The target, a MarR family winged helix-turn-helix transcriptional regulator from the Bacteroidota/Chlorobiota group, has the sequence: MLDKCLYFSVNSLSRIMGRLADESFGPTALSPSHAILLTTINENPGIGPNELSKILQIAPSTVTRFVDVLEKRGLIYREIEGKLSKIYNTEKGINLQPVIKSCWDSLYESYTEKLGERLSGVLNDLVKESSKKLE

The starting binder, a 118-residue nanobody, has the sequence: QVQLVESGGGLVQAGGSLRLSCVVSGSISGVLYMGWYRQAPGKQRELVAAIFRNGVALYVDSVKGRFTISKDNAKKTVYLQMNSLKPEDTADYFCNLKSSGSDSPDVWGQGTQVTVSS

The predicted pose of the binder on its target:
Amino acid sequence: MLDKCLYFSVNSLSRIMGRLADESFGPTALSPSHAILLTTINENPGIGPNELSKILQIAPSTVTRFVDVLEKRGLIYREIEGKLSKIYNTEKGINLQPVIKSCWDSLYESYTEKLGERLSGVLNDLVKESSKKLE
Amino acid sequence: QVQLVESGGGLVQAGGSLRLSCVVSGSISGVLYMGWYRQAPGKQRELVAAIFRNGVALYVDSVKGRFTISKDNAKKTVYLQMNSLKPEDTADYFCNLKSSGSDSPDVWGQGTQVTVSS
């Protein structure tokens, strides 16, 4: 029964991938979610919280919490222009990007070693297409 | 089975230098990253530096600019060059290895003591 349930299978794999991602980011003291946010800001200097919420498909309150964490760590800073908040990487945040990329490469290696590159690629394509169709 | 053996610790005066070595016995294929951690008496073990498979290094702020992590894949060895040593650097230093596909998430060495006198 559960072995034929797409809902259960997707959630189970998501939890497994989450654990692998946390292990790959172990040295950084950043969660994968914080790392994605930091990288998104690096790619979009001056981005506002609303655009971050849209791009990452996370709640505005979650964006606020993550931005606060990254600011406390000195990885980002904010500039206020009237009523708008613009968010930038600090030099420390920019310099962390090669480390973040290495963590993603480590995650990729962790699962491709067991699944193989071909299966991993096909699975990724299927998940992306399924997400589009179910949206 | 992968084992890690640290060496190079010792007593040194403040401002001095030491080079730690960590030799891996076993295969290093599949290693994601290796690191150096340290533990002072009565304190928790903390990261000092890590080096990823592609050679990118990460340092904690307290050692940045003074310590350098490097690796030699042919010798299966990771080094920690410690310059401008301070009494606060006194600790047991441990080598750590994380592999994809291993039974254990972490492999640890037995450590090497570094003591920095003022």

Residues are numbered sequentially along each chain, without an antibody numbering scheme. Every structure and binding effect described here is computed rather than measured.

The site lies on helical stretches of the target, at L20 to T28 and K92 to K114. The binder's Y33, L47, A50 and L58 gather around target P27, while its R53, D61 and K98 form salt bridges with target E109, K92 and E23, respectively. This design is the current lead.

Step 1 is L58F in CDR2, where the leucine rests against target P27, T28 and V99. The predicted effect on binding is detrimental, and the swap is dropped. The phenylalanine keeps target P27 and V99 and reaches L96, but loses T28. In this setting, the rigid ring may fit less well than leucine.

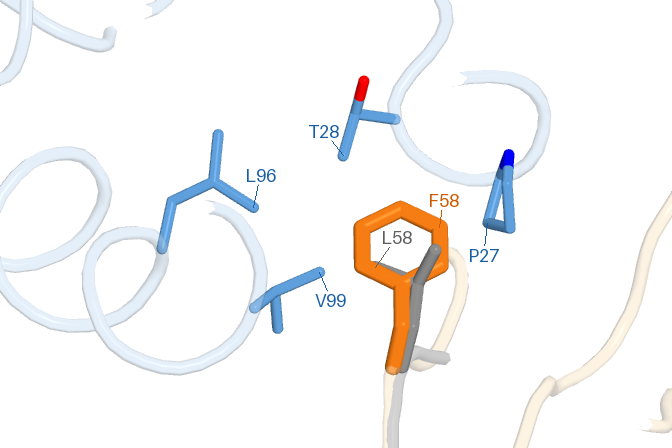
L58F is shown with target P27, T28, L96 and V99, the old side chain in gray, the new one in orange and the target residues in blue. Throughout, dashed lines are the polar contacts of just the one model drawn; the description keeps to bonds found in a majority of the models.

Step 2 is I28V+F52Y+N54D+S102R. In CDR2, F52 touches target V99, S102 and C103, and N54 hydrogen bonds to target S102. The binder's own I28 (CDR1) and S102 (CDR3) make no lasting contact. This variant is a stronger predicted hit and becomes the current lead.

Y52 hydrogen bonds to the backbone of target S24 and lies against P27, S102 and C103. D54 keeps the bond to target S102 but sits near the like charge of target D105, as R102 does near target R19. V28 remains out of steady contact. Among other shifts, binder G30 gains a backbone hydrogen bond to target E113, and binder D61 loses its salt bridge. The tyrosine hydroxyl is a plausible contributor, but no single swap can take the credit.

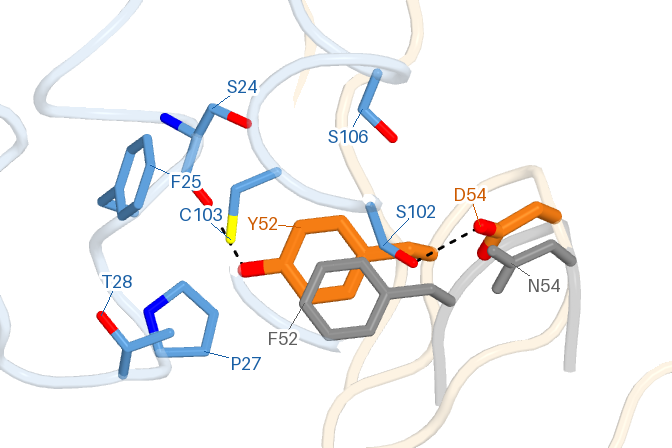
F52Y and N54D are shown with target S24, P27, S102 and C103.

Step 3, L58E, puts a carboxylate in place of the leucine touching target P27, T28 and V99. After this swap, the binder is predicted to show a large loss in affinity, so leucine stays. The variant cannot be placed reliably on the target. Burying a charge against this mostly nonpolar patch probably costs too much lost hydration.

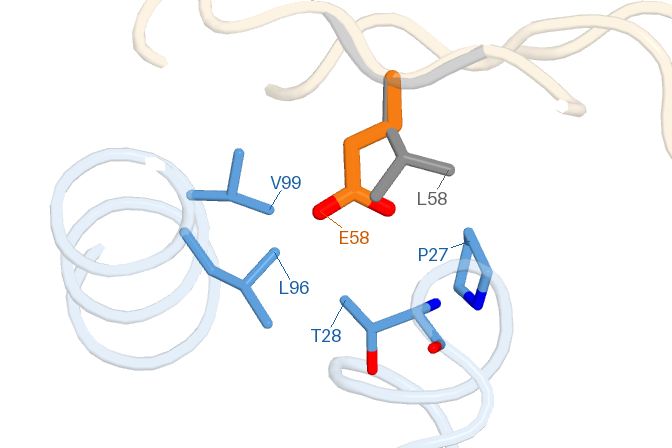
L58E is overlaid on the current lead's pose beside target P27, T28, L96 and V99.

Step 4 is S29D+Y33S+Y52P+L58R. In CDR1, S29 touches target E113 and Y33 touches target S24 and P27, while binder Y52 and L58 also flank that proline. With these swaps, the modelled binder may well bind far less avidly, and all are discarded. No dependable binding geometry emerges. Removing two aromatic rings, putting an acid beside a glutamate and charging a nonpolar contact could each contribute.

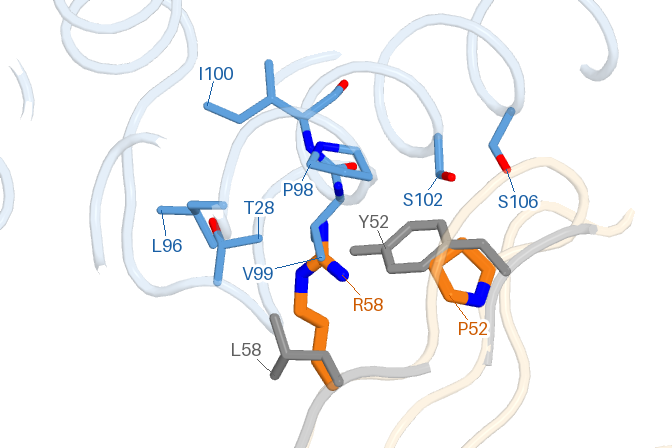
L58R and Y52P are overlaid on the current lead's pose near target T28, L96, V99 and S102.

Step 5, Y52K, replaces the tyrosine that bonds to target S24 and covers P27, S102 and C103. This swap is expected to weaken the complex greatly and is not kept. The binder's position becomes uncertain. Lysine presumably cannot reproduce the ring's broad contact, and its charge has no acidic partner among those residues.

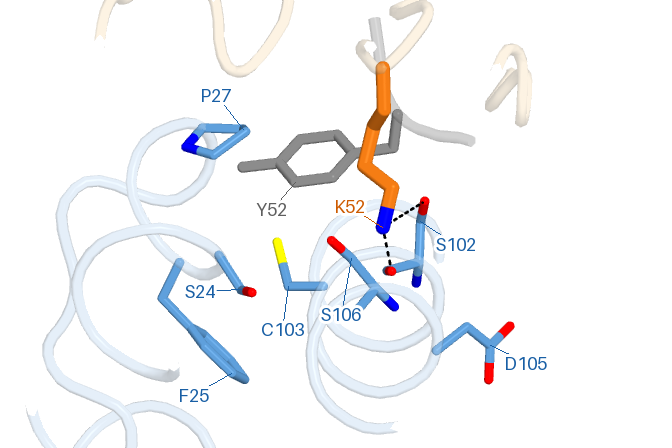
Y52K is shown with target S24, P27, S102 and C103.

Step 6, S29N, enlarges the CDR1 serine that touches target E113. The computed effect on binding is roughly neutral, and serine stays. The asparagine only grazes target E113 and K114, so its amide seems to add little.

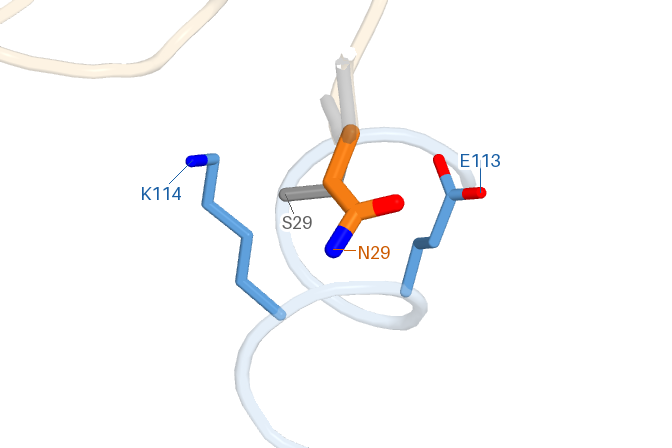
S29N is shown with target E113 and K114.

Step 7 applies L58F to the current lead, whose leucine still meets target P27, T28 and V99. The resulting binder is a stronger predicted hit, and the swap is carried forward. The ring reaches target L96 while keeping P27, V99 and, this time, T28. Binder D61 also regains its salt bridge with target K92.

The same swap was unfavorable in step 1, and only the step 2 swaps separate the two backgrounds. They may seat the binder so that the ring fits, which shows why a rejected swap can deserve another test once its surroundings change.

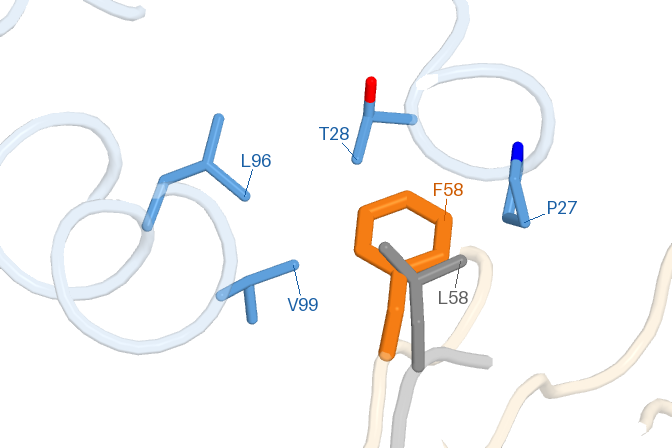
L58F is shown with target P27, T28, L96 and V99.

Step 8, A57G, removes a CDR2 methyl group at a position that only brushes target V99. After this swap, predicted affinity is about level with the current lead, which keeps alanine. Glycine makes similarly faint contact, suggesting that the methyl matters little.

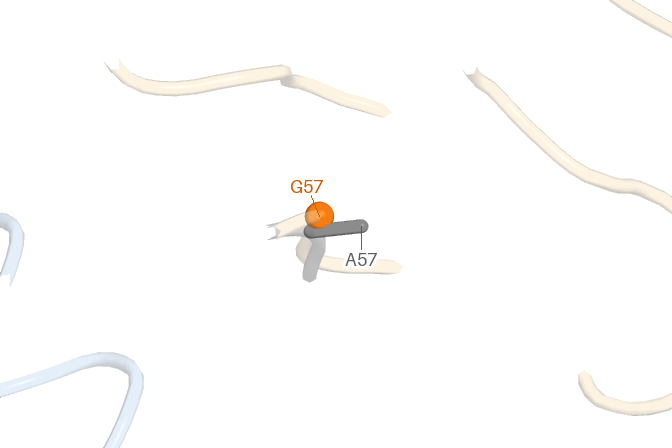
A57G is shown with no target residue near enough to draw.

Step 9 is S100V in CDR3, where the serine hydrogen bonds to target S110 and has a backbone hydrogen bond with K114. With this swap, the binder is predicted to bind more avidly, and it becomes the current lead. Valine nestles against target L20, S110 and K114. In CDR1, S29 now contacts target E113 and hydrogen bonds to K114, while binder V31 gains a backbone bond to target S110. Nonpolar contact with the leucine and the lysine's hydrocarbon stem, together with a better seated CDR1, probably outweighs the serine's lost bonds.

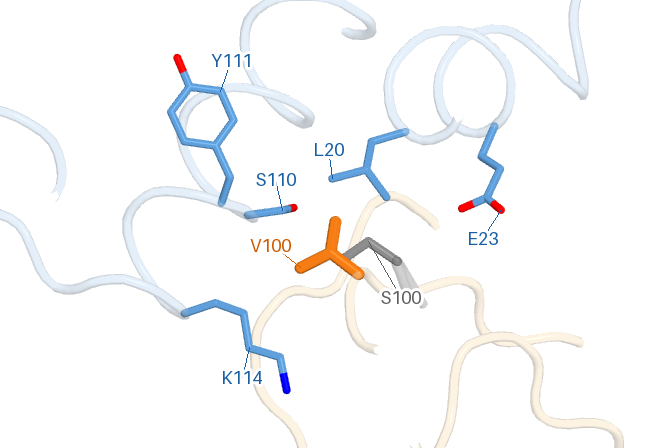
S100V is shown with target L20, E23, S110, Y111 and K114.

Step 10 is G30S+Y52I+R53L+F58Y. Binder G30 makes backbone hydrogen bonds to target S110 and E113, and the rings of Y52 and F58 border target P27. In CDR2, R53 has a backbone bond to target S106 and salt bridges with E109 and E113. The predicted effect on binding is severely detrimental, and the current lead stands. No trustworthy arrangement of the complex is found. Losing the arginine's charge or the ring at position 52 could be responsible, but the swaps cannot be judged separately.

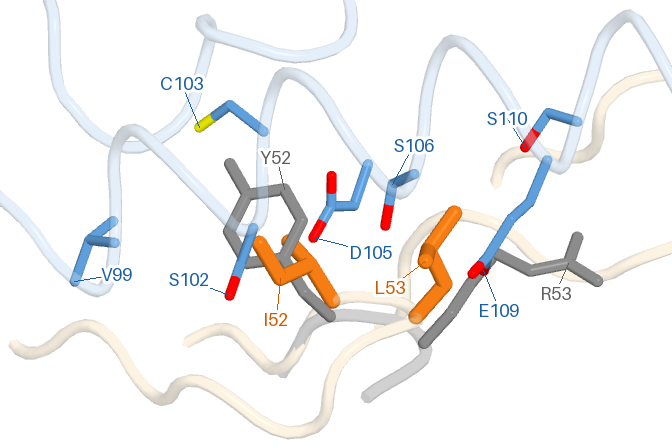
Y52I and R53L are overlaid on the current lead's pose near target S102, C103, S106 and E109.

Step 11, Y52L, puts an aliphatic side chain where tyrosine meets target S24, P27, S102 and C103. This binder is a far weaker predicted hit, so tyrosine stays. Leucine retains target S102 and C103 but loses P27 and the bond to S24, and binder R53 loses its backbone bond to target S106. Hydrophobicity alone appears insufficient, since the ring can span both stretches of the site.

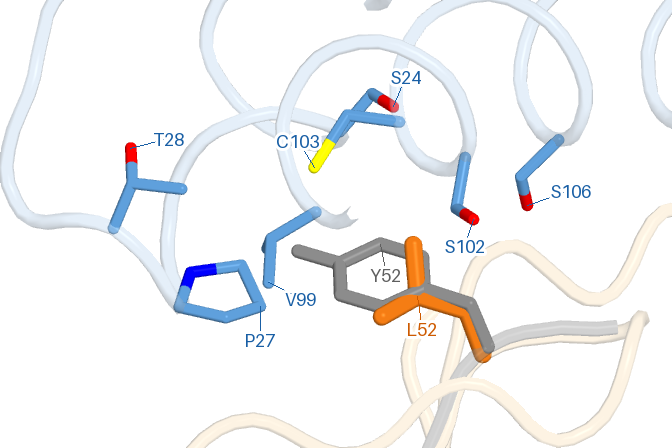
Y52L is shown with target S24, P27, S102, C103 and S106.

Step 12, V100I, adds a carbon to the valine lying against target L20, S110 and K114. After this swap, the binder shows approximate parity in predicted affinity, and valine is retained. Isoleucine keeps those neighbors and adds target Y111. Binder R53 gains a hydrogen bond to target S110, while binder L32 loses touch with that serine. The gains and the loss may offset each other.

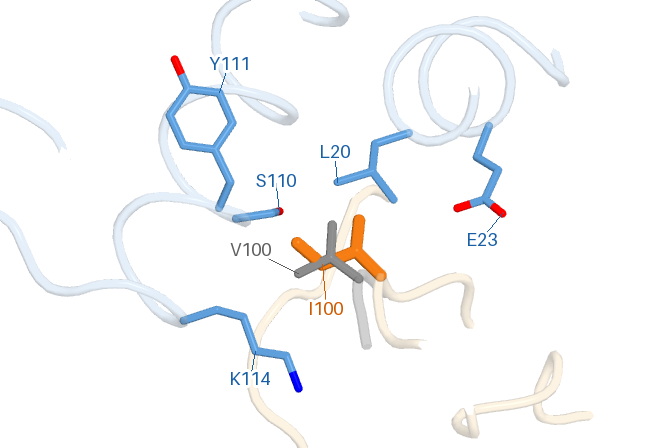
V100I is shown with target L20, E23, S110, Y111 and K114.

Step 13, A50Q, lengthens the CDR2 alanine that sits against target P27. With this swap, the modelled binder may well bind much less avidly, and alanine stays. The variant has no well-defined placement. A long polar side chain probably crowds the residues enclosing the proline.

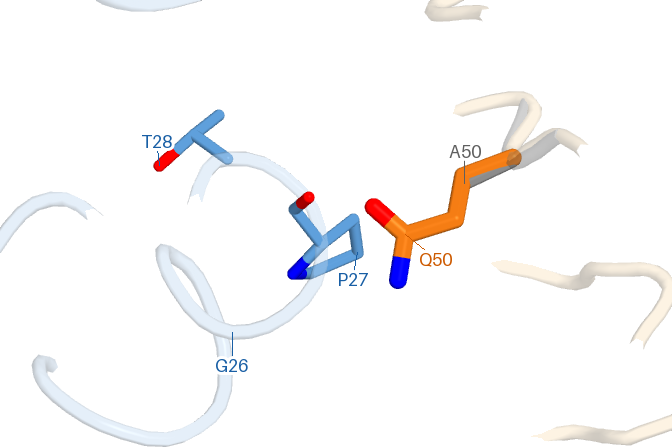
A50Q is overlaid on the current lead's pose beside target G26, P27 and T28.

Step 14, G30L, adds a side chain to the CDR1 glycine whose backbone bonds to target S110 and E113. This swap is expected to weaken the complex sharply and is rejected. The binder shifts, and leucine leans on target E109 and E113 without those bonds. Binder S29 and V31 also lose the contacts gained in step 9. Glycine probably permits a close approach or a loop shape that leucine cannot.

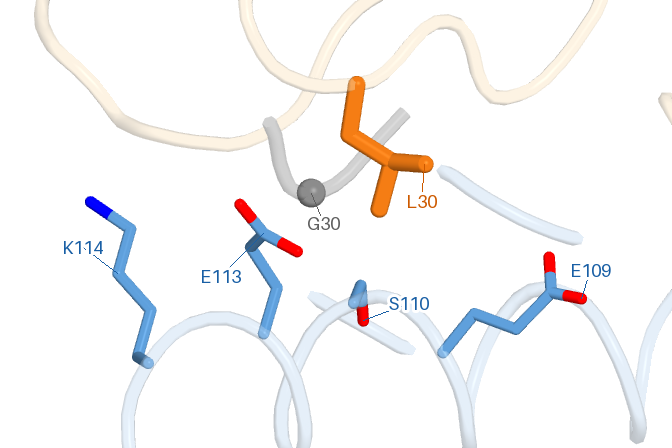
G30L is shown with target E109, S110, E113 and K114.

Step 15, Y33N, replaces the CDR1 tyrosine resting on target S24 and P27. The computed effect on binding is strongly detrimental, and tyrosine is kept. No reliable structure shows the new contacts, but a small amide likely leaves the proline poorly covered.

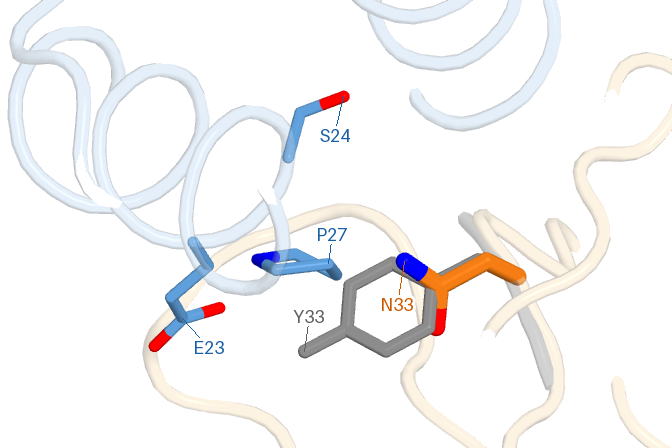
Y33N is overlaid on the current lead's pose beside target E23, S24 and P27.

The best design carries I28V+F52Y+N54D+L58F+S100V+S102R. It has a confidently modelled interface and is predicted to bind far better than the start. Its sequence is: QVQLVESGGGLVQAGGSLRLSCVVSGSVSGVLYMGWYRQAPGKQRELVAAIYRDGVAFYVDSVKGRFTISKDNAKKTVYLQMNSLKPEDTADYFCNLKSVGRDSPDVWGQGTQVTVSS

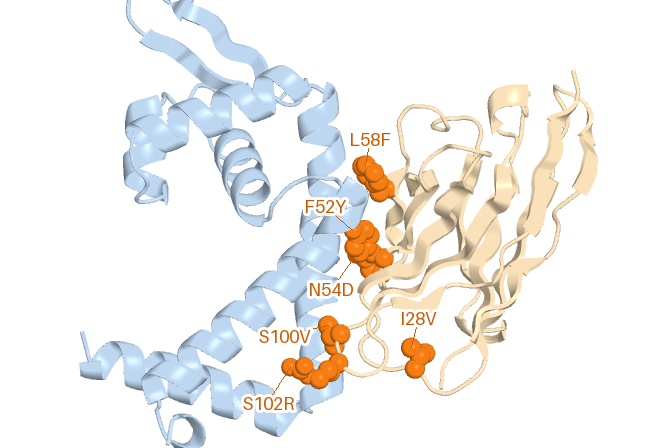
The final complex shows the target in pale blue, the binder in pale orange and the side chains that differ from the start as orange spheres.

The predictions favor a binder that encloses target P27, with tyrosines at 33 and 52, a small residue at 50 and a nonpolar one at 58, where phenylalanine beats leucine only alongside the step 2 swaps. Near target L20, S110 and K114, they favor valine or isoleucine at binder position 100, with glycine at 30 apparently letting the CDR1 backbone bond to the helix. Binder R53 complements target E109 and E113, although its contribution is never isolated.

Binder positions 29 and 57 tolerate the modest swaps tried. The changes to avoid are losing the ring at 33 or 52, placing a bulky side chain at 30 or 50, and introducing a negative charge at 58.